Designing a minibinder against a HicB family protein

A histidine sits on a strand of the target, a HicB family protein from Bacillota, where an asparagine, a leucine and a phenylalanine from the binder meet it. To one side, the target offers hydrophobic strand residues and an acidic loop. To the other lies a tyrosine-bearing helix.

The target sequence: MISSLMEYNGYHAKVEFDQEDQIFIGLVLGINDSLNFHGESVKELTQSMHDCIDNYFDYCKKIGKEPERDFHKA

The starting binder, 93 residues long: SEEKYVKFYANQFLYIAHLSKKFGLSKEEIEKLVEIEVFKVGLAFGLTPKLFKEVKEDLKRKIVEEILTKTPKEVFKAAMKLLNPLREKALNQ

Here is the predicted structure of the unmutated complex.
Amino acid sequence: MISSLMEYNGYHAKVEFDQEDQIFIGLVLGINDSLNFHGESVKELTQSMHDCIDNYFDYCKKIGKEPERDFHKA
Amino acid sequence: SEEKYVKFYANQFLYIAHLSKKFGLSKEEIEKLVEIEVFKVGLAFGLTPKLFKEVKEDLKRKIVEEILTKTPKEVFKAAMKLLNPLREKALNQ
């Protein structure tokens, strides 16, 4: 089963729908760090993905860690 | 923005709640995951050791209780309410 993947800045994410909460939950694939986001609409989810990944770079910079990259991009 | 920055960390607690519901995590497993994320918050927010020591157990306890009793969306909202003032306090220390 091939699901639609969201893409941003070289990262790919799969999306699950939580029916009880009526939210989309995104998980970035291909890395060990847990990068996830959520939104109640496609527009909000897209923005949340962008924000999540942008903040990941800021987090890595603050702690002196090299950001992990999906090996598919390398 | 500060809202997007705090949201990044609150979202991790949403995801722990999601996993807990999906896989039936025990309280002990939830506590371990939350403890790790609370440590990351302390490091990222630049909390002094004194401030981190003062807040870590209360933050962990409150978030674990939310995860055990609330939906992932509700956990996210509760986490934002806890982390926003903590971030402000950290910026003023």
């Amino acid at each position: 089963m091939i699901s639609s993947l969201m893409e941003y800045n070289g990262y790919h994410a799969k999306v699950e729908f939580d029916q009880e909460d009526q939210i989309f939950i995104g998980l970035v694939l291909g890395i060990n760090d847990s990068l996830n986001f959520h939104g109640e609409s496609v527009k909000e989810l897209t923005q949340s993905m962008h924000d999540c990944i942008d903040n990941y770079f800021d987090y890595c910079k603050k702690i002196g860690k090299e950001p992990e990259r999906d090996f598919h991009k390398a | 923005s500060e809202e997007k920055y705090v949201k990044f960390y609150a979202n991790q607690f949403l995801y722990i709640a999601h996993l807990s519901k999906k896989f039936g995590l025990s309280k002990e497993e939830i506590e371990k995951l939350v403890e790790i994320e609370v440590f990351k918050v302390g490091l990222a927010f630049g909390l002094t050791p004194k401030l981190f020591k003062e807040v870590k157990e209360d933050l962990k306890r409150k978030i674990v209780e939310e995860i055990l009793t609330k939906t992932p969306k509700e956990v996210f909202k509760a986490a934002m309410k806890l982390l926003n003032p903590l971030r402000e306090k950290a910026l003023n220390q």

All structures and binding effects described here were computed, and none was measured. The binder's first helix made most of the contacts, reaching from the target's helix past that histidine, H38, to the acidic loop. Each mutant carried two replacements in the binder and was compared with the working design, the best one up to that point.

The first mutant combined Q12G and F76S. Q12, in helix 1, had hydrogen-bonded to target N36 and the backbone of target S34, while F76, in helix 4, lay against target H38. The mutant ranked worse. Glycine only grazed N36 and serine found no lasting partner, so either loss could have been responsible.

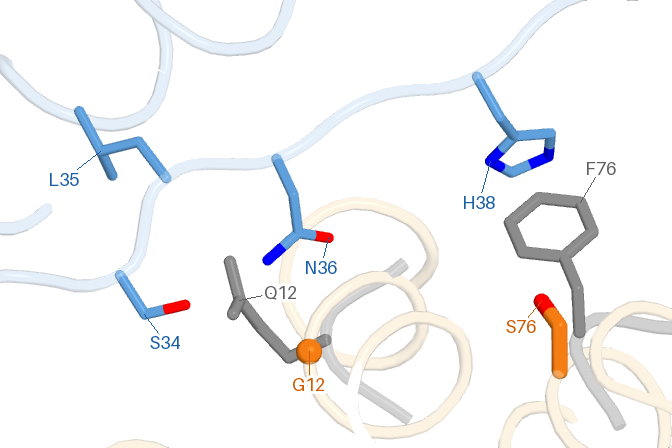
Q12G and F76S beside target S34, L35, N36 and H38, with old side chains gray, new ones orange and target residues blue. Throughout, dashed lines are the polar contacts of just the one model drawn; the text counts only contacts that most of the models share.

Next came A44I and K73V. A44, in helix 2, had touched target Y59. K73, in helix 4, had rested on target D21 and I23 and formed a salt bridge with target E40. The predicted effect was strongly negative. Both positions kept their contacts except for that bridge, which suggests the charge mattered, although a branched isoleucine may also have fitted poorly.

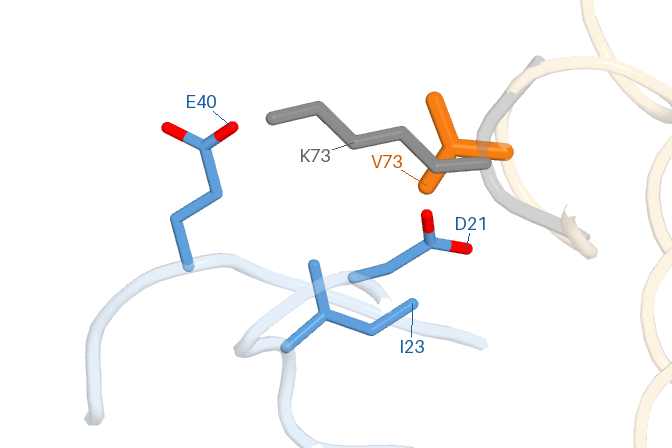
K73V with target D21, I23 and E40.

F8W and Y15H changed two rings on helix 1. F8 had nestled among target L35, C52, N55 and Y56, and Y15 had covered target I25, L27 and N36. This pair ranked worse. Tryptophan reached target Y59 but left L35 and C52, and histidine kept only N36. Poorer cover of hydrophobic surface is a plausible cause.

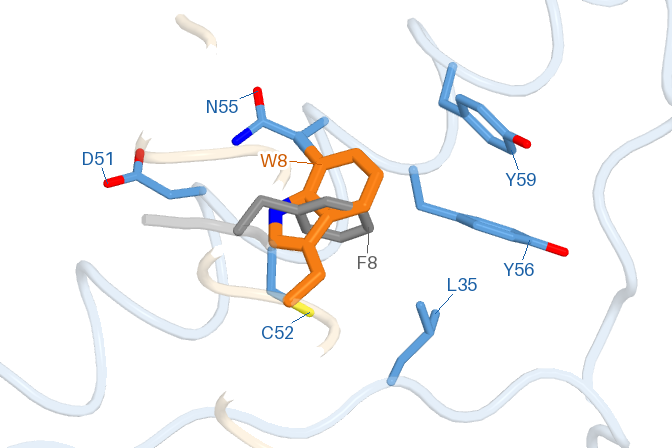
F8W among target L35, C52, N55, Y56 and Y59.

Y5F removed the hydroxyl from a helix 1 tyrosine that had hydrogen-bonded to target K62, and A44L enlarged the alanine beside target Y59. The ranking hardly moved. F5 made only glancing contact, while leucine spread across target Y59, K62 and I63, so a loss and a gain may have cancelled.

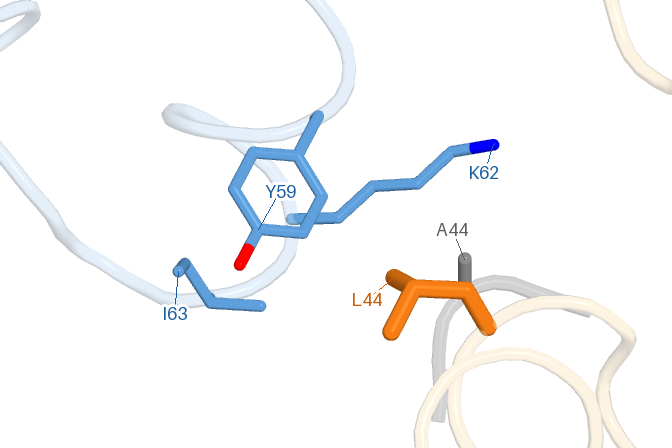
A44L next to target Y59, K62 and I63.

K4N and Y15M followed. K4, early in helix 1, had formed a salt bridge with target D51, and Y15 had lain across the target's strands. The predicted effect was negative. Asparagine touched target N55 without the bridge, and methionine, like histidine before it, lost target I25 and L27. Both the charge and the broad ring may have been useful.

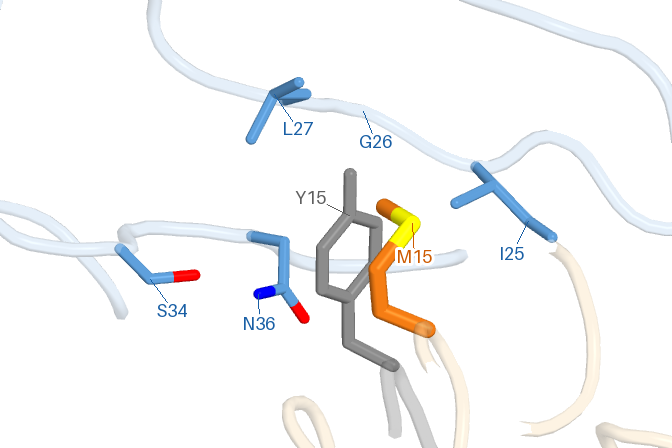
Y15M near target I25, L27, S34 and N36.

Q12H and Y15S replaced two residues that shared target N36, one through a hydrogen bond and one through packing. The mutant ranked far worse, and its position on the target could not be predicted reliably. There were no new contacts to interpret, but disturbing neighboring turns of the helix may have undermined its hold on the strands.

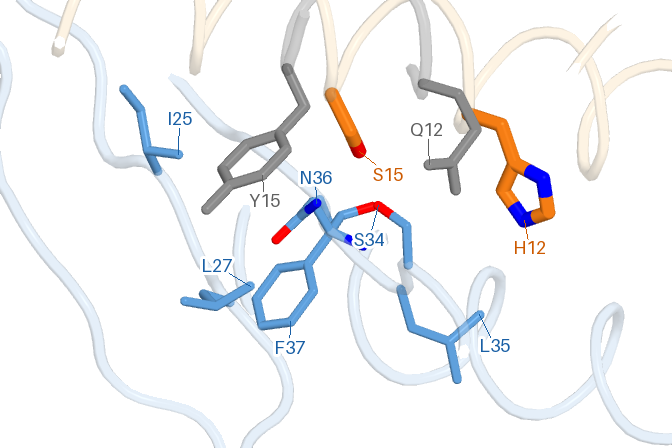
Q12H and Y15S with target I25, L27, S34 and N36.

F8S shrank the ring facing the target's helix, while L14M altered a helix 1 leucine lying on target I25 and H38. The result ranked about the same. Serine retained only target N55, methionine kept the leucine's partners, and binder Y5 and Y9 picked up contacts with N55. These may have compensated, or F8 may have mattered less than its snug position implied.

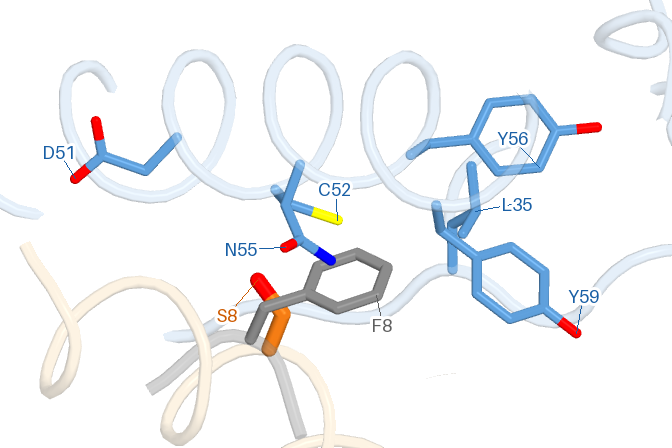
F8S facing target L35, C52, N55 and Y56.

N11H and F76L both bordered target H38. N11, in helix 1, had hydrogen-bonded to it and to target N36, and F76 had leaned on it. The predicted effect was neutral. Histidine preserved the hydrogen bonds, probably because it too can donate and accept them. Leucine scarcely reached H38, so close contact from position 76 seemed dispensable in this pairing.

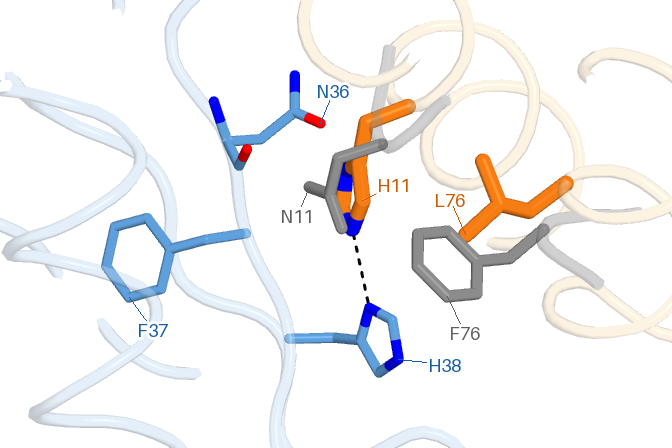
N11H and F76L around target N36, F37 and H38.

E2D, in helix 1, and L33K, in helix 2, replaced residues with no consistent target contact. This mutant ranked better and became the working design. Neither new residue engaged the target steadily in this prediction, so the contacts do not explain the gain.

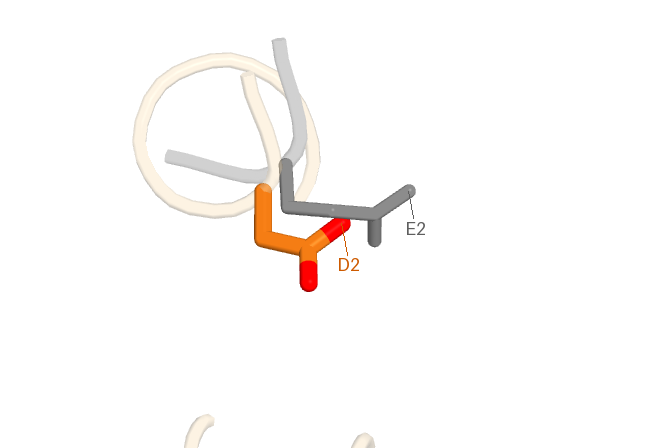
E2D, with no target residue near enough to draw.

N11H was then paired with P72K. In the working design, N11 hydrogen-bonded to target H38, and P72, at the start of helix 4, brushed target D18 and D21. The pair ranked worse, even though histidine still bonded to H38 and lysine formed salt bridges with target D18 and E20. Since N11H had been tolerated earlier, suspicion falls on losing the proline, whose rigid ring may have helped set the helix in place.

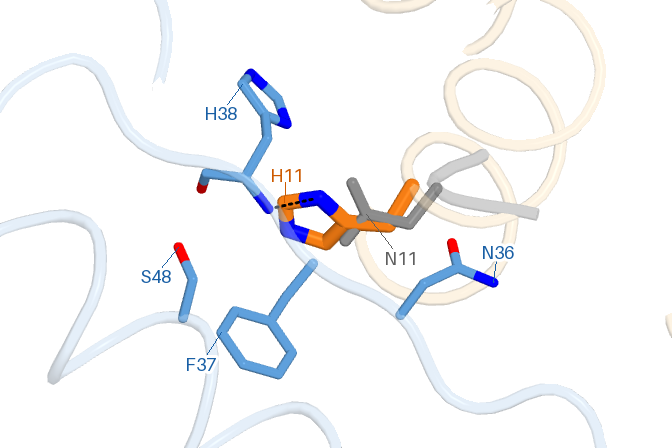
N11H beside target N36, F37, H38 and S48.

Y5F returned alongside F39E. Y5 had packed against target K62 and hydrogen-bonded to it, whereas F39, in helix 2, had no regular target partner. The predicted effect was positive, and both replacements were carried forward. F5 settled against target D58 and Y59, while E39 stayed out of the interface. Packing between rings may have helped, but Y5F had brought no net gain with A44L and cannot take the credit alone.

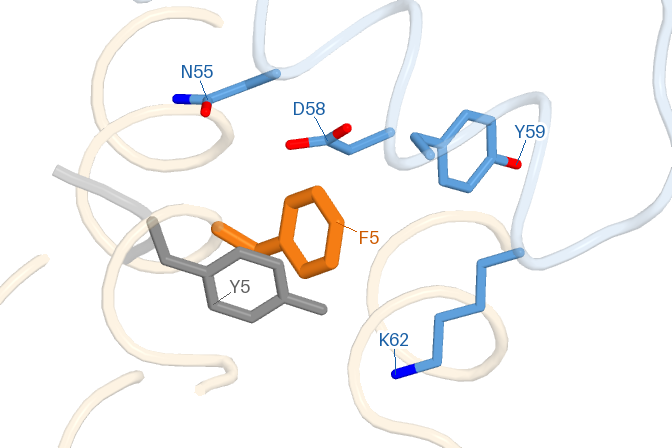
Y5F with target N55, D58, Y59 and K62.

F8L trimmed the ring that touched target L35, C52, N55 and Y56, and G46D put an acid in a binder loop that skimmed target K62. The ranking was essentially unchanged. Leucine held on to C52 and N55, and aspartate made a salt bridge with K62, possibly offsetting the lost packing.

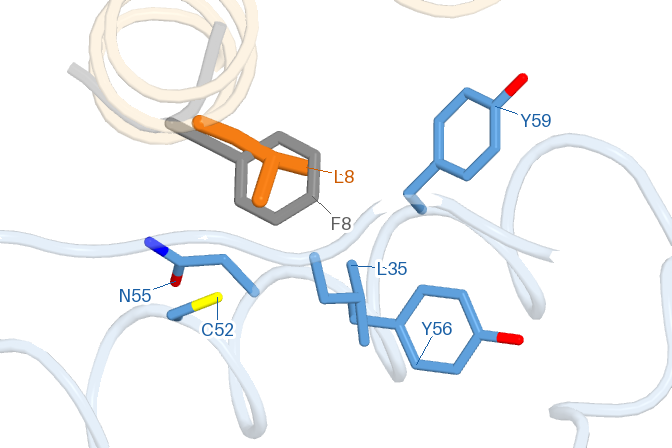
F8L among target L35, C52, N55, Y56 and Y59.

D2E came with another try of P72K. By now binder D2 formed a salt bridge with target K62, while P72 still sat at the fringe of the acidic loop. The mutant ranked worse. Glutamate lost the bridge, and lysine gained one with target D18. Both mutants carrying P72K had thus fallen behind despite new charge pairs, consistent with a structural role for the proline.

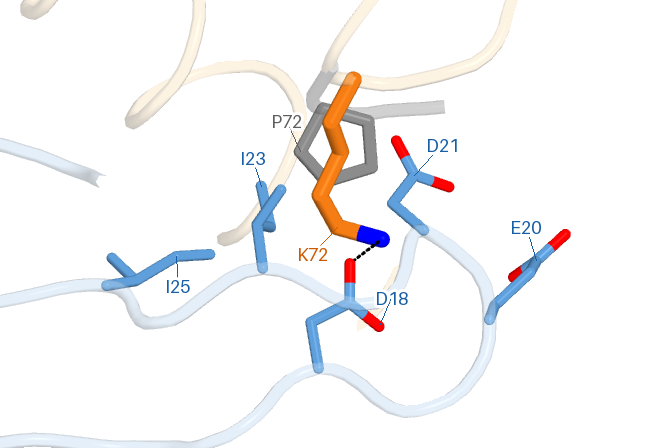
P72K near target D18, E20, D21 and I23.

L14V and F76H changed the hydrophobic residues flanking target H38, of which L14 also touched target I25. A large negative effect was predicted. Both new side chains still met H38, but valine no longer reached I25, as leucine and methionine had. Its shorter reach and lower helix preference may have hurt, as may the greater polarity at position 76.

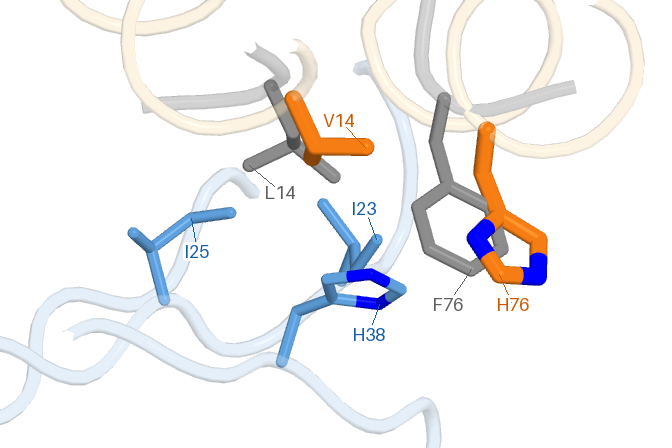
L14V and F76H with target I23, I25 and H38.

In the next mutant, H18V replaced a helix 1 histidine that hydrogen-bonded to target E16 and lay on target I25, and F76T replaced the ring beside target H38. It ranked far worse, with no dependable model of the complex. Valine cannot make that side-chain hydrogen bond, and threonine was another polar residue at position 76, so either could have contributed.

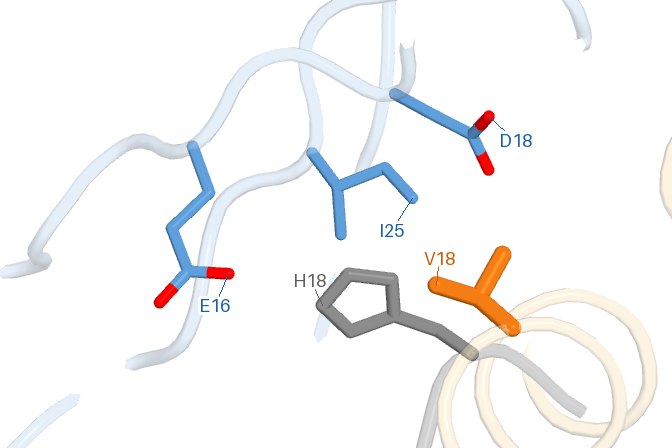
H18V beside target E16, D18 and I25.

Y9F altered a helix 1 tyrosine that now only grazed target Y59, and P85A removed a helix 4 proline with no stable target contact. The mutant ranked better and took over as the working design. F9 packed against Y59, while A85 remained off the interface. The less polar ring may have suited that spot, and alanine generally fits the interior of a helix better than proline.

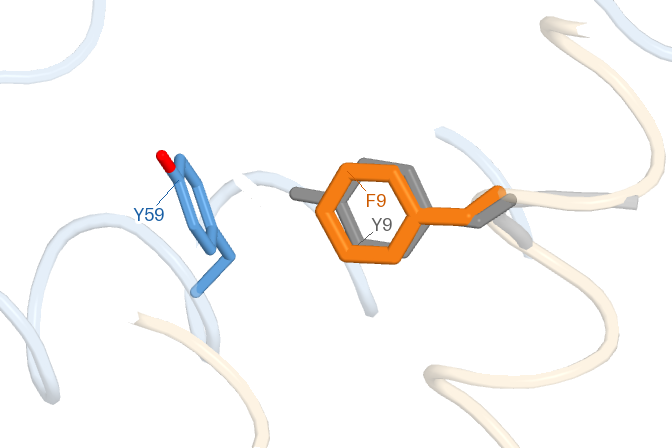
Y9F next to target Y59.

K4V and F8V put two valines in helix 1. K4 had by then shifted its salt bridge to target D58, and F8 still contacted target L35, C52, N55 and Y56. The predicted effect was sharply negative. Each valine touched only N55. Because serine and leucine had been tolerated at position 8, the lost charge or valine's poor fit in helices seems a likelier cause than the missing ring alone.

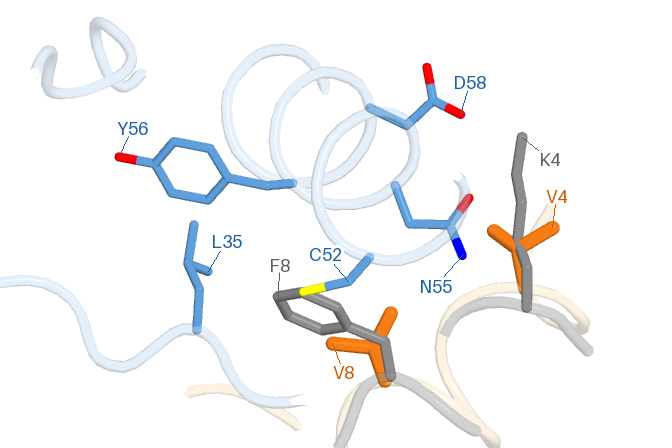
K4V and F8V with target L35, C52, N55, Y56 and D58.

F5Y restored the hydroxyl to the ring resting on target D58 and Y59, and P49E changed a helix 3 residue without a lasting target contact. The mutant ranked about level with the working design and was not kept. Tyrosine added hydrogen bonds to the backbone of D58 and Y59, which perhaps only repaid the cost of taking its hydroxyl out of water.

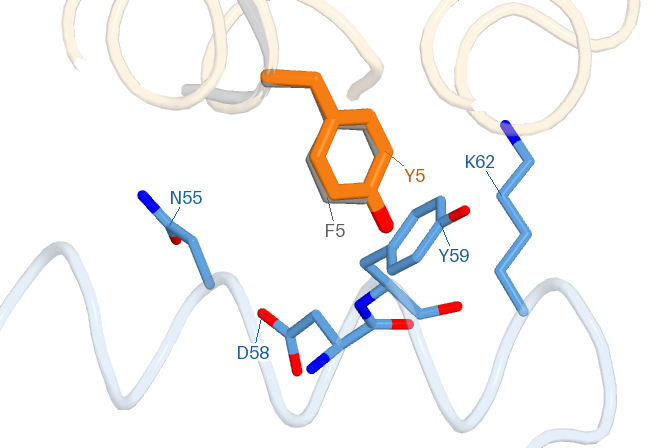
F5Y beside target N55, D58, Y59 and K62.

The best design overall therefore carried E2D, Y5F, Y9F, L33K, F39E and P85A. It ranked far better than the start, and its interface was predicted with confidence.

Its sequence: SDEKFVKFFANQFLYIAHLSKKFGLSKEEIEKKVEIEVEKVGLAFGLTPKLFKEVKEDLKRKIVEEILTKTPKEVFKAAMKLLNALREKALNQ

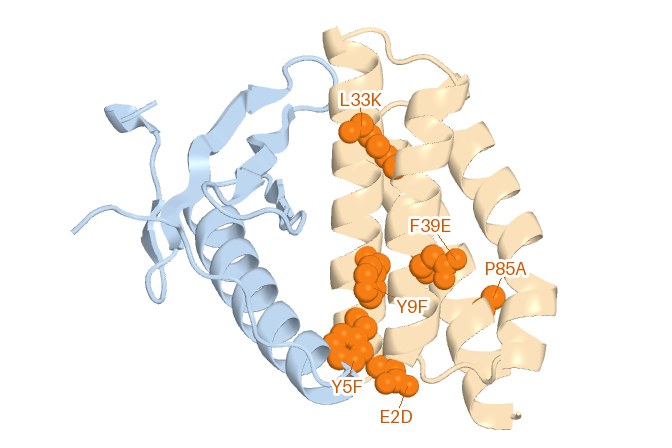
The final complex, with the target pale blue, the binder pale orange and side chains that differ from the start shown as orange spheres.

Against this target, the predictions favor a binder helix whose chemistry changes along its length. Facing the target's helix, they favor aspartate at binder position 2 for target K62, lysine at 4 for target D58, and aromatic rings at 5 and 9 for target Y59. Phenylalanine served at both, though tyrosine looked comparable at 5. Binder F8 made broad contact, yet could give way to serine or leucine in some pairings.

Over the target's strands, the predictions favor hydrogen-bonding side chains at binder positions 11, 12 and 18, leucine or methionine at 14, and tyrosine at 15 to cover target I25 and L27. Position 76, beside target H38, appears to prefer a hydrophobic residue. At the acidic end, binder K21, K22 and K73 supply the positive charges that meet target E16, D18, E20 and E40.

The predictions argue against valines at the tested contact positions, polar residues at 76, giving up Q12 or Y15, and trading P72 for lysine. Each warning is an inference from paired replacements. Added salt bridges did not guarantee a better rank, and every improvement included a replacement outside the interface, so the rest of the binder deserves attention too.